# Nanobody design against a pentapeptide repeat-containing protein

The surface that the nanobody covered on its target, a pentapeptide repeat-containing protein from Sar, was made mostly of loop residues, with a short helical stretch alongside. It mixed charged, polar and hydrophobic side chains. Every structure and effect on binding described here was a model's prediction, presumably a reasonable guess, and none was measured.

Target sequence, possibly a single domain of the protein: MAEGTFKKVNFKEAVLSKAYAKAADFEGADFSNAVVDRVSFDGSNLKGSIFSNAVLSGTSFVGADLTDSDFTDTYMGEFNLRELCKNPTLKGTNPVTQAPTKESAGCK

Starting nanobody: QVQLQESGGGLVQAGGSLRLSCAVSGIIFSKADMYWYRQAPGKQRELVAIIPSRSRARYADSAKGRFTISRDNTKNTVYLQMDNLKPEDTAVYYCNALLGNVDYWGQGTQVTVSS

The predicted pose of the binder on its target:
């Protein structure tokens, strides 16, 4: 999956545990209810992506573009949540779900 | 020293049930995300179920409706209740803990489902 193009791909309920997804294009991809743990999305385009109800334990978003993403009801560890909330692109509103991006992640 | 010890495997006829247990020591169990994986002969190890420390359980398609993962934080133990077992469920079942960025694995317990 690294460096691939997966725009608007339907990953609903997929099991992607430990996938290597670095520097890839997932714009608008839907990971609703997926198990996306121990995945690296570092440097990936996740604009408008949907992670509603996904398991994100141990998943990295370093350098990822999270603009307009939806993190509603996701699960991740405290450390990973703090790192997610530091991402400067964690802003906007998801165009499909209407979730406000930063609020959906539970960042303060 | 971290230890994950699976038990409860064995031989069972199709349609039967088994309950697997995994006792965990050496980590803060209540903060770990707990997993069951399985590996059938000649196949890659695959996820069966996950129960995060603070979220609801999720299941692979092959397990939905037949298997139930649960945990008891007072006993540092994760369970897998397997009902309506089929021969294709025959595999070594592994307990796995993720705490922070570190994985811990058990040695596995064999489940054999005869037709």
């Amino acid at each position: 999956m690294a460096e691939g193009t997966f725009k608007k791909v339907n990953f609903k309920e997929a099991v992607l545990s430990k996938a290597y997804a670095k520097a890839a294009d997932f714009e608008g991809a839907d990971f609703s209810n997926a198990v996306v743990d121990r995945v690296s999305f570092d440097g990936s385009n996740l604009k408008g992506s949907i992670f509603s109800n996904a398991v994100l334990s141990g998943t990295s978003f370093v350098g990822a573009d999270l603009t307009d993403s939806d993190f509603t009801d996701t699960y991740m560890g405290e450390f990973n949540l703090r790192e997610l909330c530091k991402n400067p692109t964690l802003k906007g509103t998801n165009p499909v779900t209407q979730a406000p991006t930063k609020e959906s992640a539970g960042c303060k | 020293q971290v230890q994950l010890q699976e038990s409860g495997g064995g031989l069972v006829q199709a349609g039967g049930s088994l309950r697997l247990s995994c006792a965990v020591s050496g980590i803060i169990f209540s903060k770990a995300d707990m997993y069951w994986y399985r590996q059938a002969p000649g196949k890659q190890r695959e996820l069966v179920a996950i129960i995060p420390s603070r979220s609801r359980a999720r299941y692979a398609d092959s397990a939905k409706g037949r298997f139930t993962i649960s945990r008891d934080n007072t006993k540092n133990t994760v369970y897998l209740q397997m009902d309506n077992l089929k021969p294709e469920d025959t595999a070594v079942y592994y307990c796995n803990a993720l705490l922070g960025n570190v994985d811990y694995w058990g040695q596995g317990t064999q489940v054999t489902v005869s037709s």

Residues were numbered sequentially along each chain, without an antibody numbering scheme. On the target, the loop portion of the site comprised E13, V15, S17, K18, N33, V35, D37, R38, N53, A54, V55, S57, G58, D73 and Y75, and the helical portion E78 and N80.

In each round, a script edited the best design so far, called the parent, and the variant was compared with it. The first parent was the starting nanobody, which the model could not place on the target with confidence.

## Round 1: position 98

The edit L to A at position 98, in CDR3, was predicted to be harmful. Neither the parent nor the variant had a reliable placement, so no contact could explain the difference. Alanine offers much less hydrophobic surface than leucine, which may have mattered, but a comparison of such uncertain complexes was weak evidence. The binder kept L98.

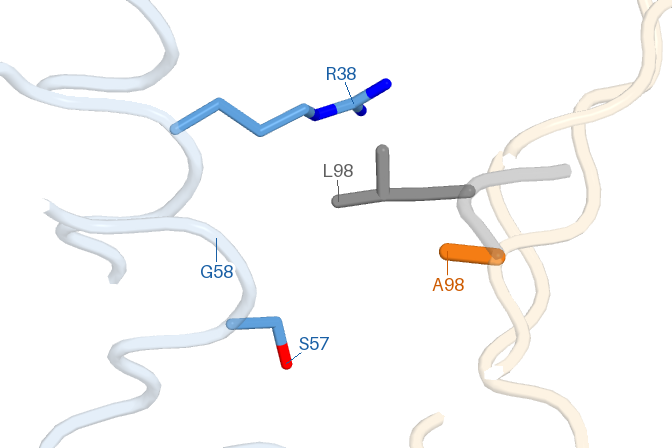
Close-up of L to A at position 98, with the old side chain in gray, the new one in orange and target residues R38, S57 and G58 in blue. Only one of the repeated predictions is pictured each time, with dashes for its possible hydrogen bonds; the description keeps to bonds found in a majority of the models.

## Round 2: position 33

With D to T at position 33, in CDR1, the nanobody became a better predicted binder. It now settled into a defined position, with its T33 hydrogen bonding to target S57 and packing against it.

Threonine pairs a hydroxyl with a methyl group, so it can make a polar contact while filling a little space. The edit also removed a negative charge from a binder facing acidic residues such as target D37. Either feature could have helped, although the uncertain starting complex allowed no direct comparison of contacts. This variant became the parent.

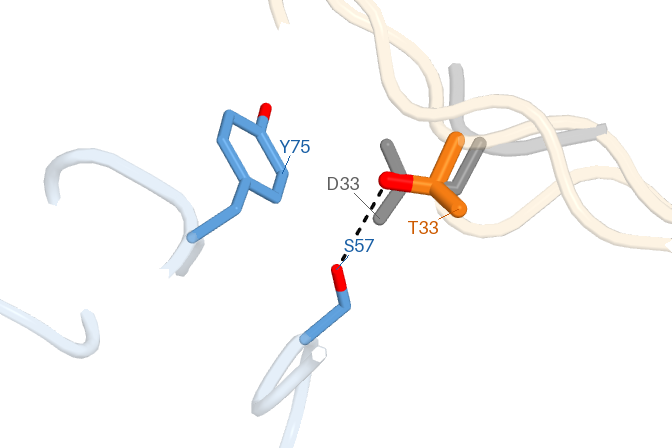
D to T at position 33, shown with target S57 and Y75.

## Round 3: positions 56 and 58

Two CDR2 edits, R to M at position 56 and R to K at position 58, were together predicted to strengthen binding. The binder's R56 had only grazed target N33 and N53, and M56 made no consistent contact. K58 did what R58 had done, lying against target V35 and V55 and hydrogen bonding to the backbone of target N53. Elsewhere, binder S55 stopped packing against target Y75.

Lysine and arginine both have a hydrocarbon stem that can rest on valines and a charged tip that can donate to a backbone carbonyl, which probably explained the shared contacts. The contacts did not account for the gain, and neither edit could be credited alone. Both were carried forward.

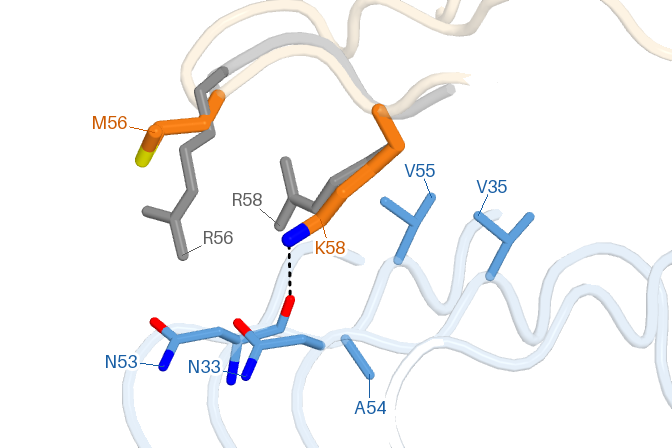
R to M at position 56 and R to K at position 58, with target N33, V35, N53, A54 and V55.

## Round 4: positions 33 and 58

A variant with T to D at position 33 and K to R at position 58 scored below the parent. Both edits restored starting residues, and the model could no longer place the binder reliably. The parent's contacts from T33 to target S57, and from K58 to target V35, V55 and N53, had no dependable counterpart.

R58 had been compatible with a defined complex in round 2, so D33 was the likelier cause, though it was not tested alone here. The parent was retained.

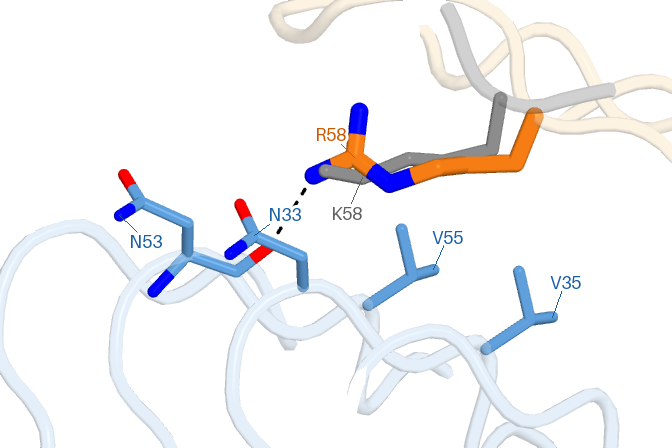
K to R at position 58, beside target N33, V35, N53 and V55.

## Round 5: positions 31 and 58

K to H at position 31, in CDR1, combined with K to W at position 58, was predicted to be harmless, leaving the design about level with the parent. The binder's K31 had formed a salt bridge with target E78, whereas H31 made a backbone hydrogen bond with target Y75. W58 lay against target V15 and V35, giving up lysine's contacts with V55 and N53.

The binder also lost the hydrogen bond from its Y37 to target R38, and the packing of P52 on target V55 and of D103 on target R38. The broad tryptophan ring on the valines and the new bond at position 31 may have offset these losses. With no net gain, neither edit was kept.

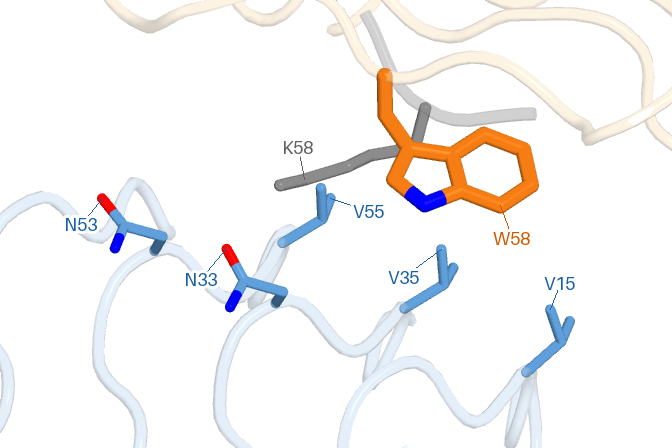
K to W at position 58, with target V15, N33, V35, N53 and V55.

## Round 6: positions 58 and 100

Pairing K to I at position 58 with G to H at position 100, in CDR3, was predicted to weaken binding greatly. No trustworthy arrangement of the complex remained.

Isoleucine is hydrophobic, but it is shorter than lysine and its side chain cannot hydrogen bond to the backbone of target N53. The binder's G100 had sat at the fringe of target G58 and N80, where a histidine might have crowded the surface or restricted the loop's shape. Either edit could have been responsible, and both were dropped.

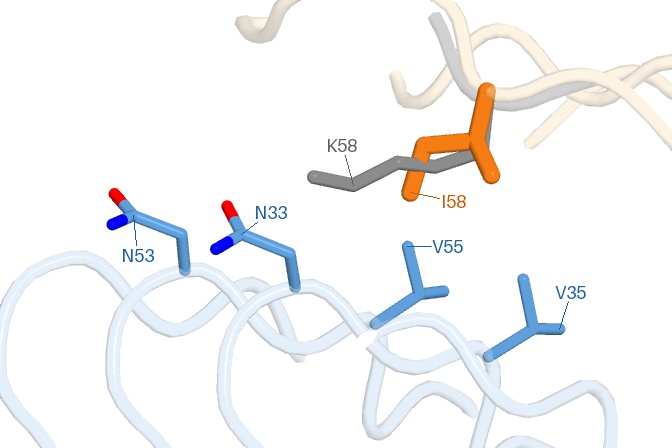
K to I at position 58, near target N33, V35, N53 and V55.

## Round 7: positions 35 and 103

Y to F at position 35, in CDR1, and D to Y at position 103, in CDR3, gave a much poorer predicted binder. In the parent, Y35 hydrogen bonded to target D37 and packed against D37 and R38, while D103 leaned on target R38 and formed a salt bridge with it. The variant had no well-defined position on the target.

Phenylalanine lacks the tyrosine hydroxyl, and tyrosine lacks the aspartate charge. The pair thus removed polar partners for adjacent charged target residues, a plausible cause of the drop, although their shares could not be separated. The parent stayed.

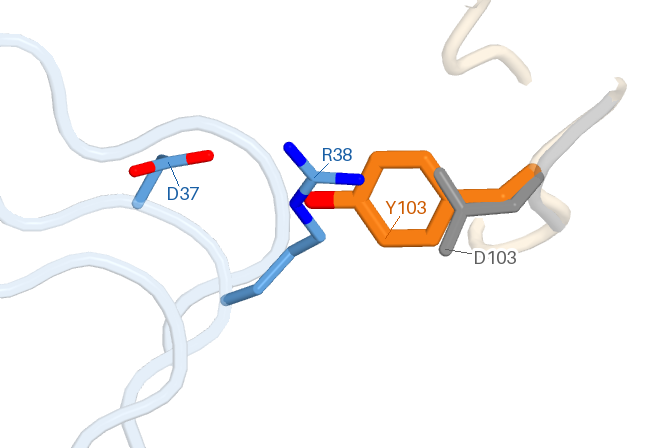
D to Y at position 103, with the variant laid onto the parent's pose beside target D37 and R38.

## Round 8: positions 53 and 103

After S to L at position 53, in CDR2, and D to E at position 103, the design scored far above the parent. The binder's L53 packed against target Y75, to which S53 had hydrogen bonded. E103 formed salt bridges with both K18 and R38 of the target, where D103 had reached only R38. In addition, binder I50 came to rest on target D37 and V55, and binder M56 on target N53.

Glutamate is one methylene longer than aspartate, which probably brought K18 within reach, and leucine is a natural partner for an aromatic ring. This round alone could not divide the credit. Both edits entered the new parent.

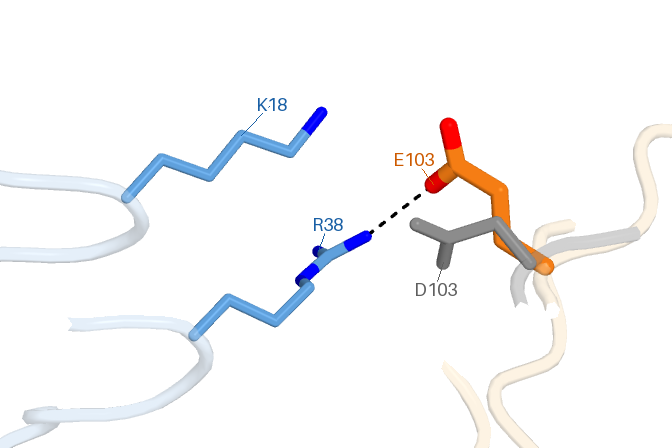
D to E at position 103, with target K18 and R38.

## Round 9: positions 33 and 58

T to D at position 33 and K to R at position 58, now applied to the newer parent, were predicted to be very harmful. This time the complex stayed defined. The binder's D33 hydrogen bonded to target S57 and Y75, and packed on Y75 in place of S57. R58 kept the contacts with target V35, V55 and the N53 backbone, but lacked the packing on target N33 that K58 had by then acquired.

Other losses were the salt bridge from binder K31 to target E78, and the packing of I50 on target D37 and of M56 on target N53. The extra hydrogen bonding may therefore have come at the cost of a poorer fit across the interface. T33 and K58 were retained.

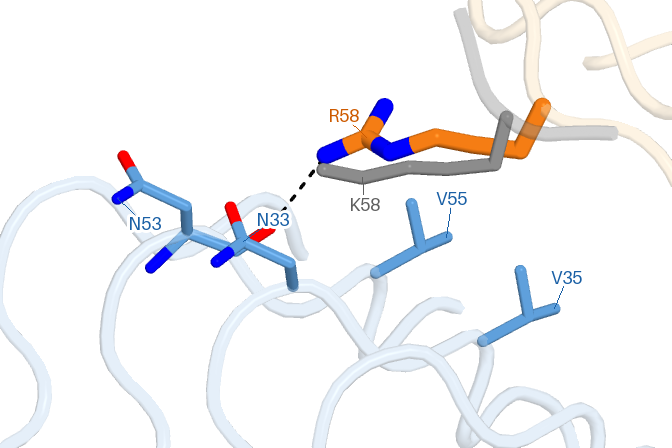
K to R at position 58, shown with target N33, V35, N53 and V55.

## Round 10: positions 53 and 98

The combination of L to I at position 53 and L to N at position 98 scored far below the parent. The binder's L53 had rested on target Y75, and L98 on target R38 and S57. Without these leucines, the model found no convincing placement.

Isoleucine branches closer to the backbone and might have met the tyrosine ring less well. Asparagine put a polar amide where leucine had presumably covered the hydrocarbon part of R38. A cost at position 98 would agree with round 1, but neither edit was isolated, and neither was kept.

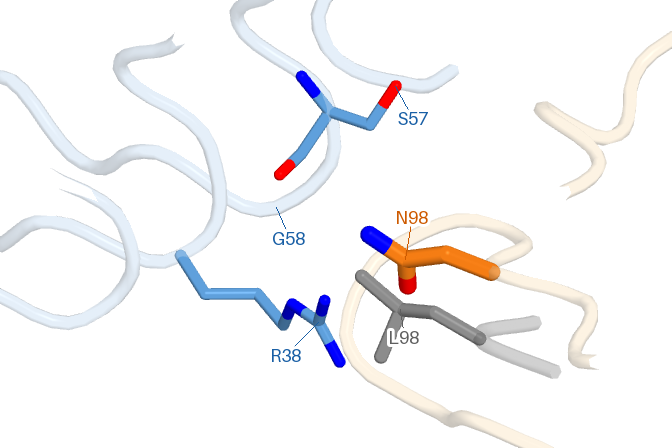
L to N at position 98, with target R38, S57 and G58.

## Round 11: position 103

On its own, E to D at position 103 was predicted to weaken binding. The binder's D103 kept the salt bridge with target R38 but lost the one with K18.

Since the charge was unchanged, the result pointed to side-chain length: glutamate apparently spanned the basic pair where aspartate fell short. It also indicated that E103 had supplied at least part of the gain in round 8. E103 stayed.

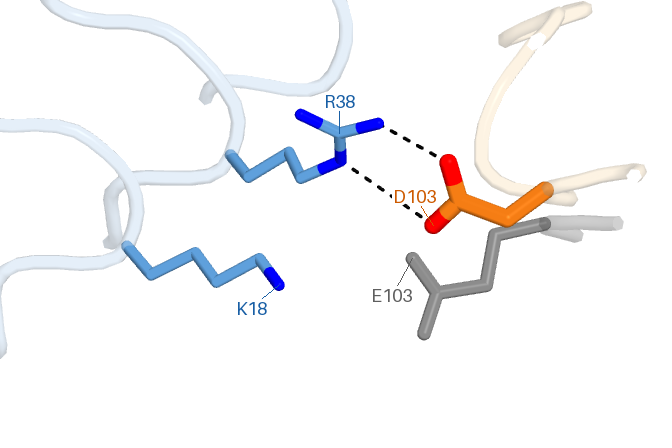
E to D at position 103, beside target K18 and R38.

## Round 12: positions 53 and 59

A much poorer predicted binder resulted from L to F at position 53 together with Y to A at position 59, both in CDR2. The binder's F53 packed against target M76 and G77, leaving the Y75 contact that leucine had made. Y59 had only brushed target V15, and A59 made no lasting contact. Binder M56 also came away from target N53.

The larger, rigid phenylalanine may not have fitted beside Y75, or removing Y59 may have loosened the CDR2 region. Both edits were discarded.

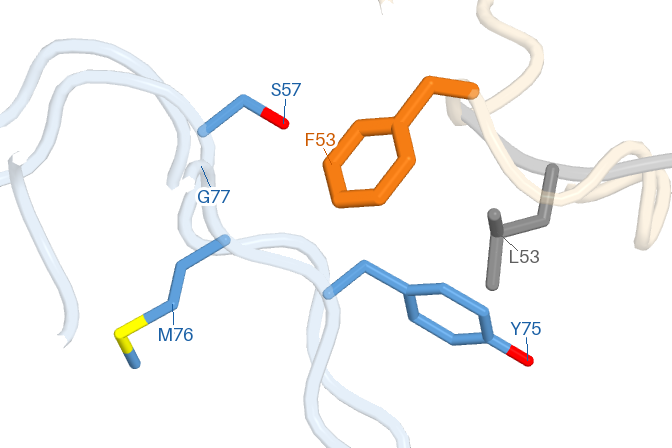
L to F at position 53, with target S57, Y75, M76 and G77.

## Round 13: position 58

The single edit K to T at position 58 was predicted to be very harmful. The parent's K58 had stretched across target N33, V35 and V55 and bonded to the N53 backbone, whereas the variant could not be positioned with confidence.

Threonine can donate a hydrogen bond, but it was probably too short to reach that backbone or cover the valines. This fitted the earlier variants, in which long or large residues at position 58 had been compatible with a defined complex. The parent kept K58.

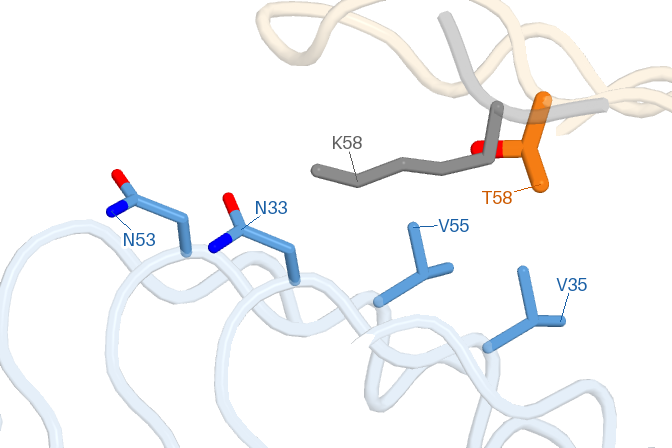
K to T at position 58, with target N33, V35, N53 and V55.

## Round 14: positions 54 and 96

With R to I at position 54, in CDR2, and N to L at position 96, in CDR3, the variant scored above the parent. Neither residue at position 54 touched the target consistently, and the binder's L96, like N96 before it, made only glancing contact with target R38.

Direct contacts at these positions did not explain the gain. The more hydrophobic residues may have steadied the binder's loops, or the lower positive charge may have helped. Both edits were carried forward.

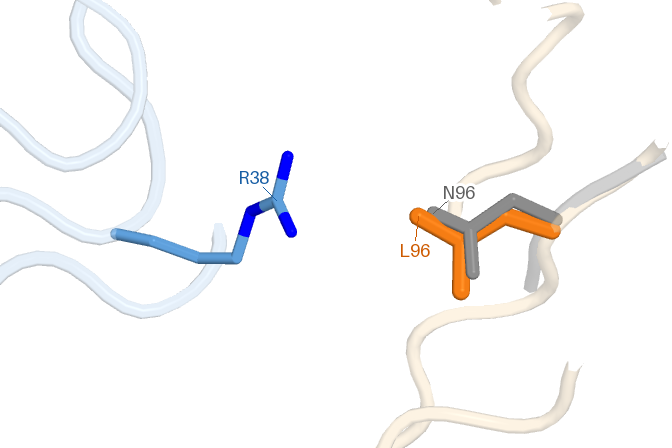
N to L at position 96, near target R38.

## Round 15: position 58

K to D at position 58 was predicted to weaken binding sharply. The binder's D58 still touched target V35, but the packing on N33 and V55 and the hydrogen bond to the N53 backbone were gone.

Aspartate is short, offers little hydrophobic surface and normally cannot donate a hydrogen bond to a carbonyl. Given the result with neutral threonine, lack of reach probably mattered regardless of the reversed charge. The edit was rejected.

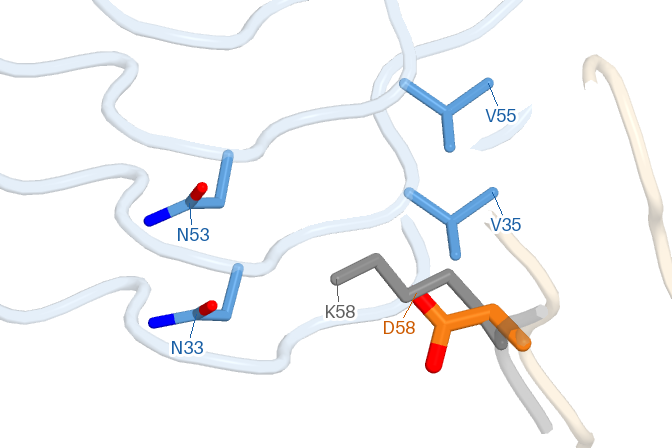
K to D at position 58, beside target N33, V35, N53 and V55.

## Round 16: position 33

Changing T to R at position 33 left the design far below the parent in predicted binding. The binder's T33 had fitted against target S57 and hydrogen bonded to it, while the arginine variant had no reliable placement.

Arginine was probably too bulky for this close approach. Together with the aspartate variants, the result suggested that the position suited a small, uncharged residue. T33 was kept.

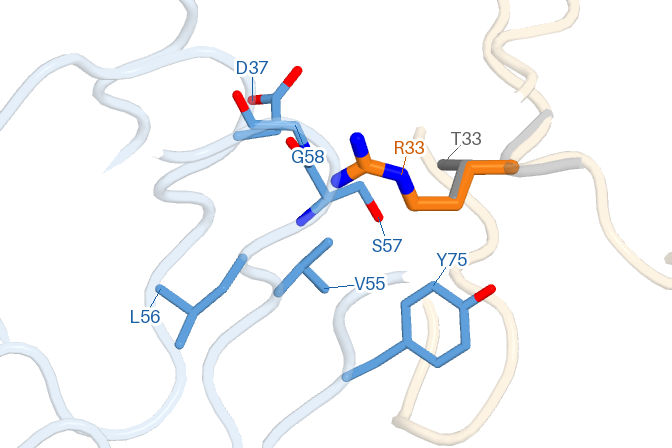
T to R at position 33, with the variant laid onto the parent's pose among target D37, V55, L56, S57, G58 and Y75.

## The final design

The best design overall came from round 14. It carried T33, L53, I54, M56, K58, L96 and E103 in place of the starting residues. It was a far better predicted binder than the starting nanobody, and its interface was modelled with confidence.

Final nanobody: QVQLQESGGGLVQAGGSLRLSCAVSGIIFSKATMYWYRQAPGKQRELVAIIPLISMAKYADSAKGRFTISRDNTKNTVYLQMDNLKPEDTAVYYCLALLGNVEYWGQGTQVTVSS

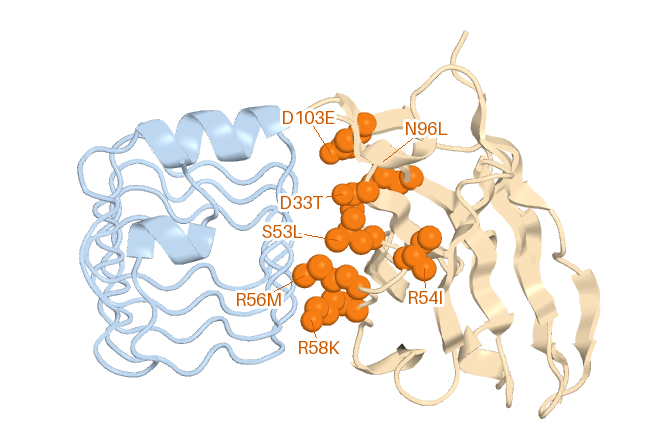
The whole final complex, with the target in pale blue, the binder in pale orange and side chains that differ from the start as orange spheres.

## What the predictions favored on this target

Around target K18, D37 and R38, the predictions favored a long acidic side chain at binder position 103, with glutamate outperforming aspartate. Binder Y35 hydrogen bonded to D37 and R38, framework Y37 hydrogen bonded to R38, and L98 packed against R38 and S57. Variants lacking the Y35 hydroxyl or the leucine at 98 fared worse, though mostly alongside other edits.

Across target V35, V55 and Y75, the favored design offered hydrophobic packing from CDR2. Its I50 covered V35, D37 and V55, P52 lay on V55 and Y75, L53 met Y75, and M56 spanned target N53, A54, V55 and Y75. Position 58 did best with lysine, whose stem crossed the valines while it hydrogen bonded to the target's N53 backbone. Opposite target S57, position 33 did best with small, neutral threonine.

The clearest things to avoid, according to the predictions, were short side chains at position 58, charged ones at position 33, and a shorter acid at position 103. Isoleucine or phenylalanine at position 53 also appeared unfavorable, but each was tried only with a second edit.